Client: The target is a Cupin 2 conserved barrel domain-containing protein.

Target sequence: MPKIEYSTRLAYPPTDTRRIDPVESSPDNYKVLLENEHVRMLEMIVPAGGSDNKHSHPDETVYFITGGKTSIVDENGDTMEAELPGGATKWHPAWTHQVTNTGDTEIRAFIVDSKK

Starting nanobody: QVQLQESGGGTVQPGGSLKLSCSAAPELFKRLSNVGWFRQAPGQEREFVAGINLVWFLTYYADSVKGRFTISRDNAMNAVYLQMNSVKAEDTAVYYCAAKVSPEPSRRSDEYDYWGQGTQVTVSS

Backbone model:
Amino acid sequence: MPKIEYSTRLAYPPTDTRRIDPVESSPDNYKVLLENEHVRMLEMIVPAGGSDNKHSHPDETVYFITGGKTSIVDENGDTMEAELPGGATKWHPAWTHQVTNTGDTEIRAFIVDSKK
Amino acid sequence: QVQLQESGGGTVQPGGSLKLSCSAAPELFKRLSNVGWFRQAPGQEREFVAGINLVWFLTYYADSVKGRFTISRDNAMNAVYLQMNSVKAEDTAVYYCAAKVSPEPSRRSDEYDYWGQGTQVTVSS
């Protein structure tokens, strides 16, 4: 399998963008389920039509308990969209973004943030 | 060598719909991380239309088409589709499928590695 190379185009200074803690910026949408020296596991809940606030993740793994449709704005102002079913998993390198649930059902997911 | 194959172009009335396809050989398709559509009208520069990231499951659109066009994938057919709804005269162009192996979404044509031959879409009353 070809190796997926992590892009340096996403490498903005980590300390600047990774300091926007989702639990601090969006406490209604993110809560910590577990945290140790290796990982931080979050539960994400976004009501239908709802939004979180701008926040940062390190390299993250996401498991969707329930899926849905989202609009995502990254730190450059670029808009992207995602639609994933419950049970889907995805991985994304570190980024800063804001998420809006554009669907008609609640989105709930587990997120594992890597600490390195 | 044929790398990407577009189909579905043609003439459509304003307000109508058209569906474009982009396919690739399985060996190529499995290596692609992003597939996008670009378009070029006569005398214009090639411009981004829509893209899909197959690794992070993200879609992205030019502002001029958002809400009217939808990009999607068909894993069984090794294909990506552009559903064009509510078409306007300004949508008349040659539409090119393009693809890249690197995982980052991009709206820049110079970041795409593989290109199709183009398919004409004409919006006329």
């Amino acid at each position: 399998m070809p190796k997926i190379e992590y892009s340096t185009r996403l490498a903005y200074p980590p300390t600047d963008t990774r300091r926007i803690d989702p639990v601090e910026s969006s406490p209604d949408n993110y809560k910590v389920l577990l945290e140790n020296e290796h990982v931080r596991m979050l539960e994400m809940i976004v009501p239908a039509g709802g939004s979180d606030n701008k926040h940062s993740h390190p390299d993250e793994t996401v498991y969707f308990i329930t899926g849905g449709k989202t609009s995502i704005v990254d730190e450059n102002g670029d808009t992207m969209e995602a639609e994933l079913p419950g049970g889907a998993t995805k991985w994304h390198p570190a980024w800063t973004h804001q998420v809006t649930n554009t669907g008609d059902t609640e989105i709930r997911a587990f997120i594992v943030d890597s600490k390195k | 060598q044929v790398q990407l194959q577009e189909s579905g172009g043609g003439t459509v009335q304003p307000g109508g719909s058209l569906k474009l396809s982009c396919s690739a050989a399985p060996e190529l398709f499995k290596r692609l991380s992003n597939v996008g559509w670009f378009r070029q009208a006569p005398g214009q520069e090639r411009e981004f239309v829509a893209g899909i990231n197959l690794v992070w499951f993200l879609t992205y659109y030019a502002d001029s088409v958002k809400g009217r066009f939808t990009i999607s994938r068909d894993n069984a057919m090794n294909a990506v589709y552009l559903q064009m709804n509510s078409v306007k005269a300004e949508d008349t162009a040659v539409y090119y499928c393009a693809a890249k192996v690197s995982p980052e979404p991009s709206r820049r044509s110079d970041e795409y590695d593989y290109w199709g031959q183009g398919t004409q879409v004409t919006v006329s009353s």

Consultant: All structures and effects on binding discussed here are computed, not measured.

Client: Numbering each chain sequentially, what does Arg31Lys/Phe57Arg/Leu58Tyr do to the nanobody?

Consultant: Predicted affinity is far lower. In the starting binder's CDR2, Phe57 rests against target Lys90 and Leu58 against target Met80, while Arg31 in CDR1 has no stable contact. The variant cannot be placed reliably. An arginine near Lys90 might be repelled, but this step cannot separate the swaps.

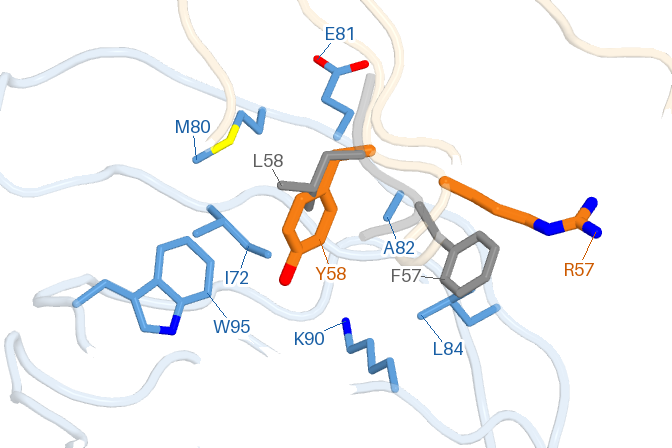
Leu58Tyr and Phe57Arg near target Met80 and Lys90, with old side chains gray, new ones orange and target residues blue. Dashes in these pictures mark polar contacts in a single prediction; a bond that most other predictions lack is treated as absent in the text.

Client: What about Arg31Met/Thr59His/Glu111Tyr?

Consultant: It gives much lower predicted affinity and no dependable pose. Of these binder positions, only Thr59 holds the target, hydrogen bonding to the backbone of Glu81 in a strand. A bulkier histidine may disturb that pairing.

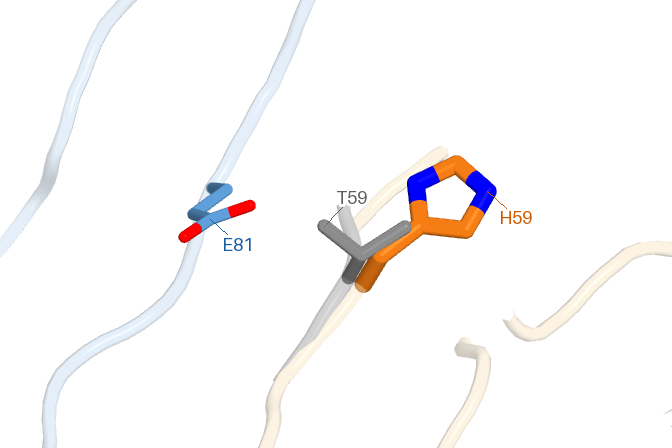
Thr59His beside target Glu81.

Client: How does Val55Thr/Pro103Met/Arg107Ile fare?

Consultant: Predicted affinity falls sharply, and the binder's placement is uncertain. Its Val55 and Pro103 have no regular partners at the start, but Arg107 in CDR3 hydrogen bonds to the backbone of target Thr79. Isoleucine's side chain cannot do that, which may contribute.

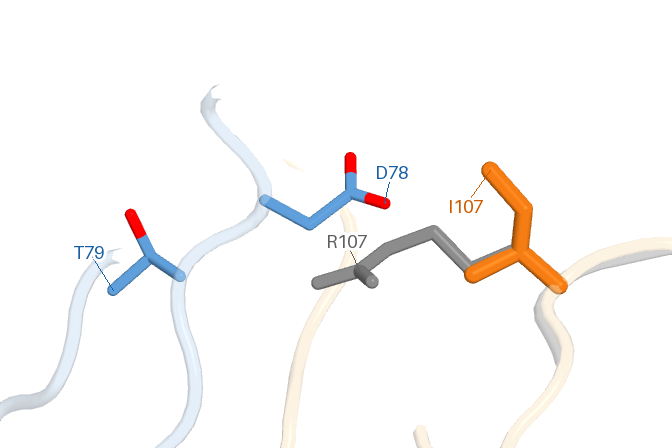
Arg107Ile near target Asp78 and Thr79, with the variant laid onto the earlier design's pose.

Client: And Arg31Leu/Trp56Val/Glu111Tyr?

Consultant: Again predicted affinity is far lower, with no convincing complex, so the starting design stays. Binder Trp56 lies against target His92 and Pro93 and makes a backbone hydrogen bond to Lys90. Valine probably cannot cover the same surface as the broad indole ring.

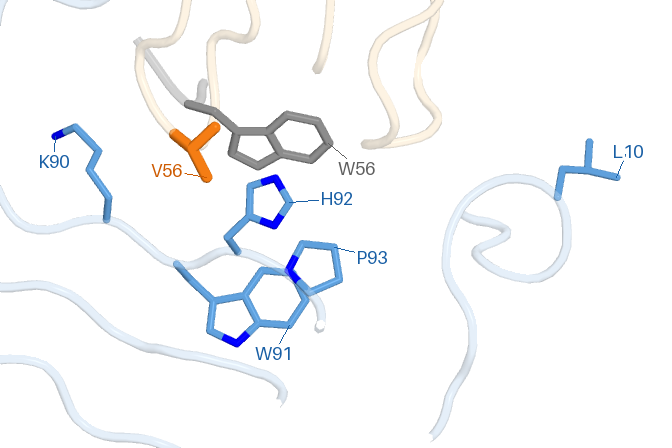
Trp56Val near target Lys90, Trp91, His92 and Pro93.

Client: What happens with Val55Asp/Leu58Phe/Glu104Arg?

Consultant: Predicted affinity is higher, making this the best design so far. Where binder Leu58 meets only target Met80, Phe58 also reaches Ile72, Ala82 and Trp95, a hydrophobic patch suited to an aromatic ring. The other positions gain their first stable contacts: Asp55 makes a backbone hydrogen bond to target Lys90, and Arg104 leans on target Pro93 and bonds to the Ala94 backbone.

Binder Trp56 also trades its Lys90 hydrogen bond and Pro93 contact for target Val62, Phe64 and Leu84, while binder Phe57 leaves Lys90. Better hydrophobic burial plausibly helps, though no single swap can take the credit.

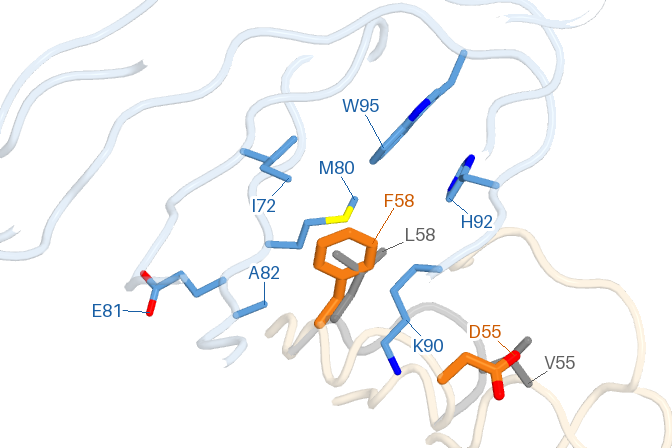
Leu58Phe and Val55Asp with target Ile72, Met80, Ala82, Lys90 and Trp95.

Client: From that design, what does Asp55Tyr/Trp56Gln/Thr59Asn do?

Consultant: It lowers predicted affinity greatly and leaves no reliable pose. Binder Asp55 and Thr59 bond to target Lys90 and Glu81, and Trp56 now nestles among target Val62, Phe64, Leu84 and Lys90 through His92. Polar glutamine seems a poor substitute in that largely nonpolar site.

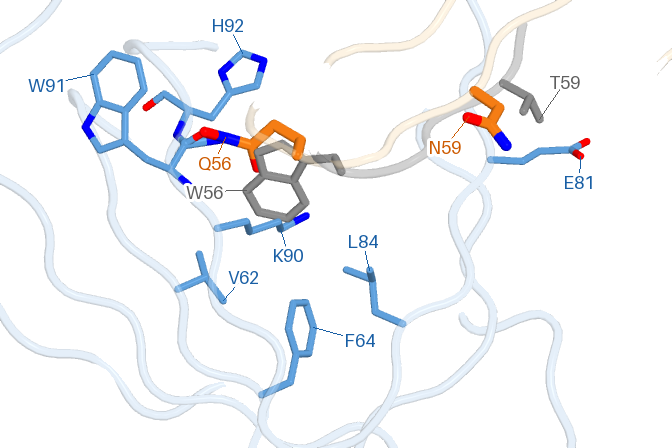
Trp56Gln and Thr59Asn with target Val62, Phe64, Glu81, Leu84 and Trp91.

Client: How about Phe57Gly/Phe58Val/Thr59Trp?

Consultant: Predicted affinity is much lower. Gly57 gives up packing against target Leu84, and Val58 keeps target Met80 and Ala82 but no longer reaches Ile72 or Trp95. Binder Trp56 loses its bond to the target Trp91 backbone, and binder Arg104 comes off Pro93. Trp59 keeps the backbone pairing and adds contact along target Glu81 to Glu83, apparently too little to compensate.

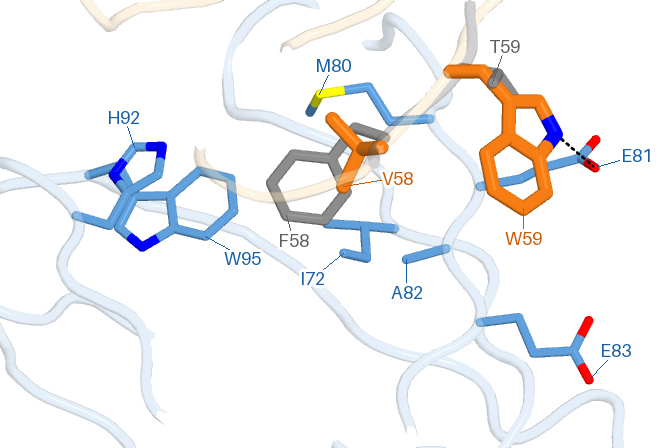
Phe58Val and Thr59Trp with target Ile72, Met80 through Glu83, and Trp95.

Client: What comes of Ser102Glu/Pro103Val/Pro105Ala?

Consultant: This step brings higher predicted affinity, and all three CDR3 swaps carry forward. Binder Pro103 touches only target Pro93, whereas Val103 spans Trp91, His92 and Pro93. Ala105 merely grazes target Met80, which Pro105 packs against, and neither residue at binder position 102 has a lasting contact. The wider packing may help, as may freeing the loop from two prolines.

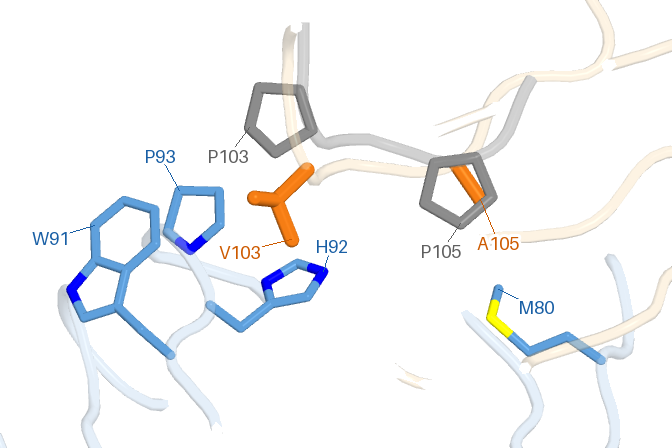
Pro103Val and Pro105Ala with target Met80, Trp91, His92 and Pro93.

Client: On that background, what about Asp55Ala/Tyr60Thr/Val103Ile?

Consultant: Predicted affinity is lower. Ala55 retains the backbone bond to target Lys90, and Ile103 has the same partners as valine. The clearest loss is at binder position 60, where tyrosine lies against target Met80 but the shorter threonine only brushes it and Thr79. That is a plausible cause, though not an isolated one.

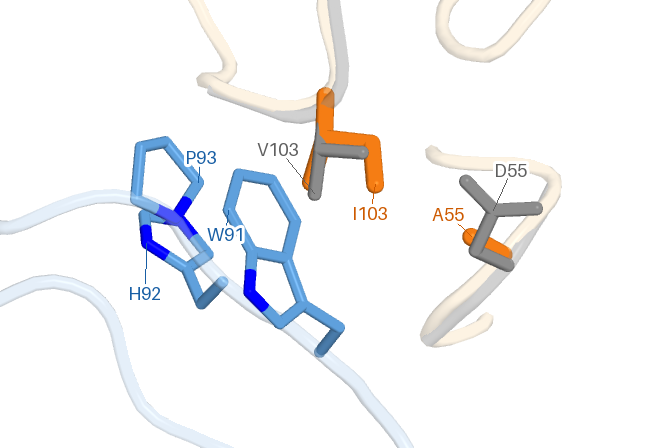
Val103Ile and Asp55Ala with target Trp91, His92 and Pro93.

Client: And Asn34Thr/Asn53Leu/Glu111Asp?

Consultant: The result is lower predicted affinity. None of the original residues engages the target consistently, and of the new ones only Leu53 skims it, at His92. The effect may be indirect: binder Phe58 loses target Trp95 while gaining Glu81, and binder Arg107 loses its bond to Thr79.

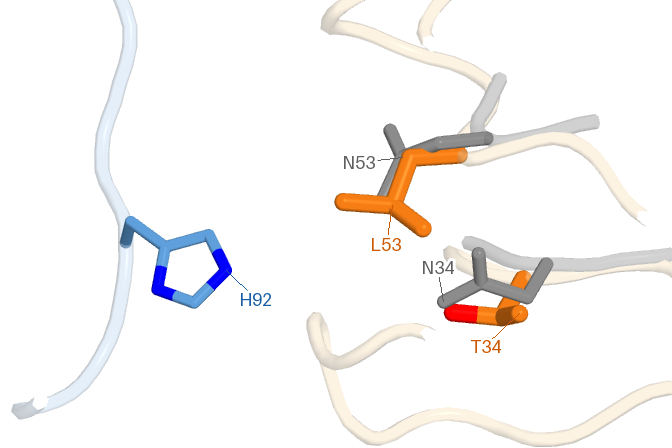
Asn53Leu and Asn34Thr with target His92.

Client: What does Phe29Tyr/Ser33Gly/Asn53Leu give?

Consultant: Far lower predicted affinity. The CDR1 positions stay out of contact, and Leu53 just grazes target Met80 and His92. Binder Asp55 gains a salt bridge to target Lys90, and binder Val103 exchanges packing against His92 for a backbone hydrogen bond. Yet Phe58 again trades Trp95 for Glu81, and Arg107 again lets go of Thr79. The repetition suggests that the shared swap, Asn53Leu, unsettles those contacts.

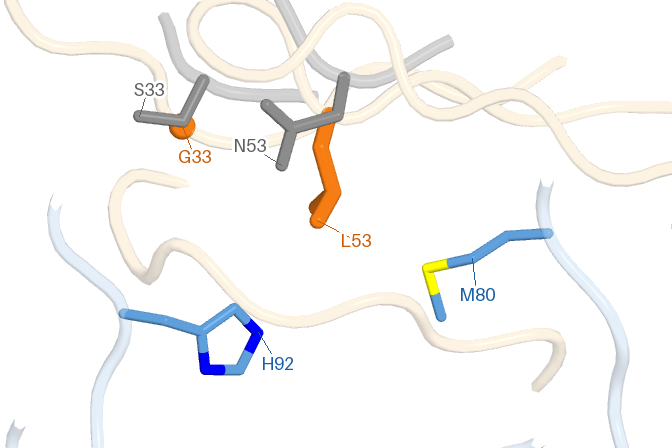
Asn53Leu and Ser33Gly with target Met80 and His92.

Client: How does Phe58Leu/Asp110Glu/Glu111Arg compare?

Consultant: Its predicted affinity is lower than that of the best design so far. Leu58 keeps target Met80 and Ala82 but falls short of Ile72 and Trp95. Binder positions 110 and 111 have no stable contact before or after, so losing the ring is the likeliest explanation.

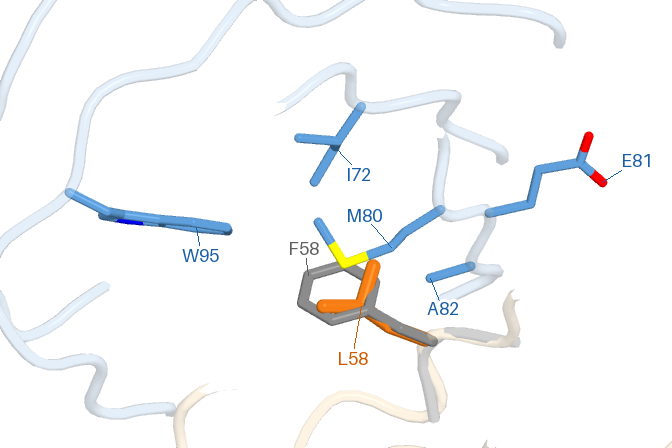
Phe58Leu with target Ile72, Met80, Ala82 and Trp95.

Client: What about Arg104Pro/Asp110Thr/Glu111Tyr?

Consultant: Predicted affinity drops a long way, and no trustworthy pose emerges. Of the replaced residues only Arg104 contacts the target, at Pro93 and the Ala94 backbone. Proline cannot donate that hydrogen bond and may bend the loop. Still, every step containing Glu111Tyr has lacked a reliable pose, so that swap may share the blame.

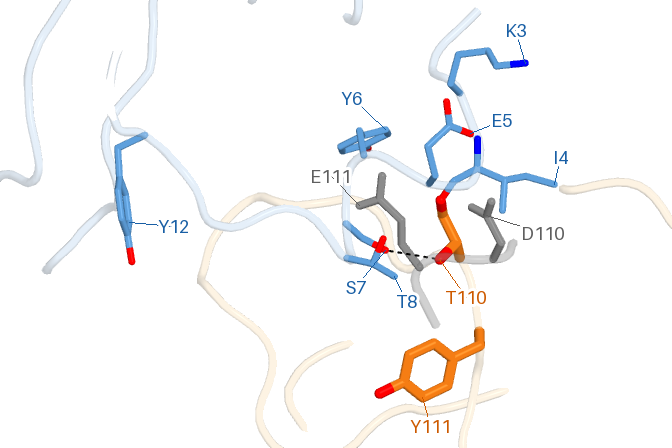
Asp110Thr and Glu111Tyr with target Lys3 through Thr8 and Tyr12.

Client: And Asp55Val/Val103Glu/Glu111Lys?

Consultant: These swaps lower predicted affinity. Val55 keeps the backbone bond to target Lys90, and Lys111 finds no regular partner. Glu103 still meets target Trp91 and Pro93 but loses His92, perhaps because a flexible, charged side chain sits less snugly than valine.

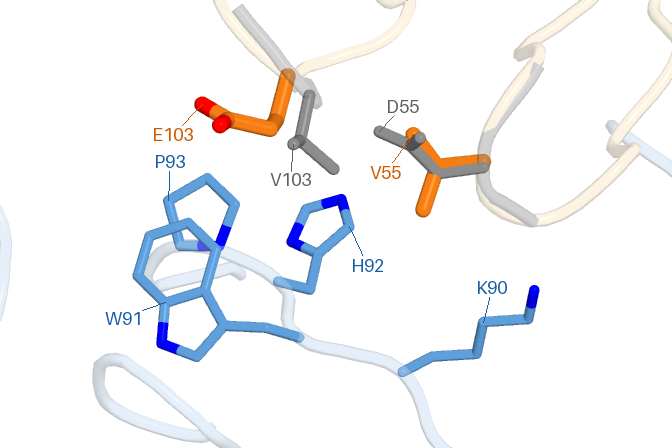
Val103Glu and Asp55Val with target Lys90, Trp91, His92 and Pro93.

Client: What happens with Thr59Lys/Val103Met/Ala105Tyr?

Consultant: Predicted affinity comes out lower. Lys59 preserves the backbone pairing with target Glu81. Tyr105 reaches further than alanine, packing against target Met80 and Asp74 and hydrogen bonding to the latter. Met103 loses target His92, which may offset those gains, but the contacts alone do not settle it.

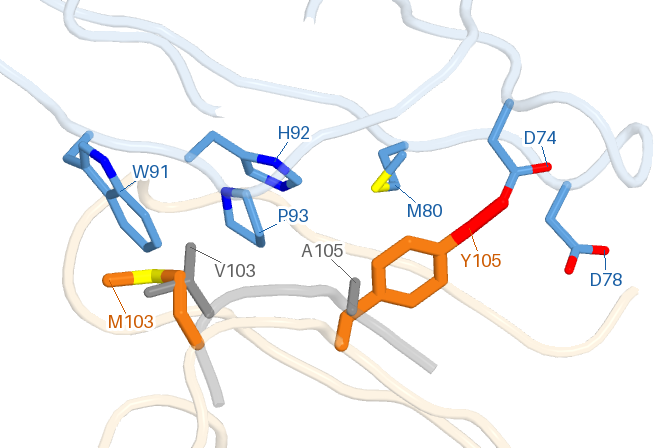
Val103Met and Ala105Tyr with target Asp74, Met80, Trp91, His92 and Pro93.

Client: Which design is best overall?

Consultant: The one carrying Val55Asp/Leu58Phe/Ser102Glu/Pro103Val/Glu104Arg/Pro105Ala. Its predicted affinity is far higher than at the start, and its interface is modelled with confidence.

Final sequence: QVQLQESGGGTVQPGGSLKLSCSAAPELFKRLSNVGWFRQAPGQEREFVAGINLDWFFTYYADSVKGRFTISRDNAMNAVYLQMNSVKAEDTAVYYCAAKVEVRASRRSDEYDYWGQGTQVTVSS

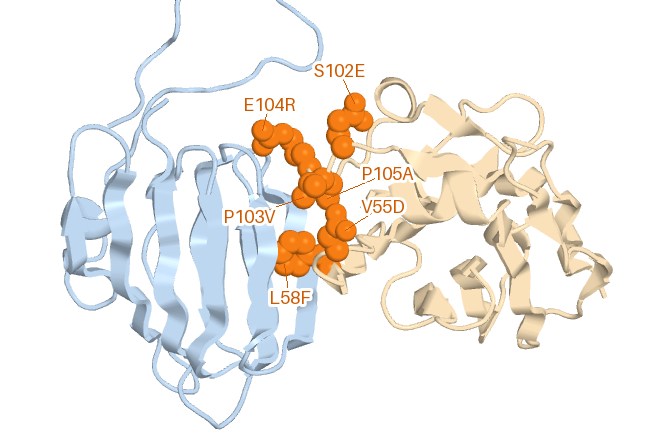
The whole final complex, with the target pale blue, the binder pale orange and side chains that differ from the start as orange spheres.

Client: So what does this target want from a binder?

Consultant: The predictions favor an aromatic CDR2 laid against the target's strands: Trp56 on target Val62, Phe64 and Leu84, Phe57 on Leu84, Phe58 across Ile72, Met80, Ala82 and Trp95, and Tyr60 on Met80. Binder Asp55 and Thr59 add backbone hydrogen bonds to target Lys90 and Glu81, which some other side chains also allow. In CDR3, they favor compact, nonpolar Val103 against target Trp91 to Pro93, with Arg104 and Arg107 donating hydrogen bonds to the target backbone at Ala94 and Thr79.

They disfavor smaller or more polar replacements for those aromatics, leucine at binder position 53, long side chains at 103, proline at 104 and possibly tyrosine at 111. Because the swaps come in groups, each of these preferences remains an inference.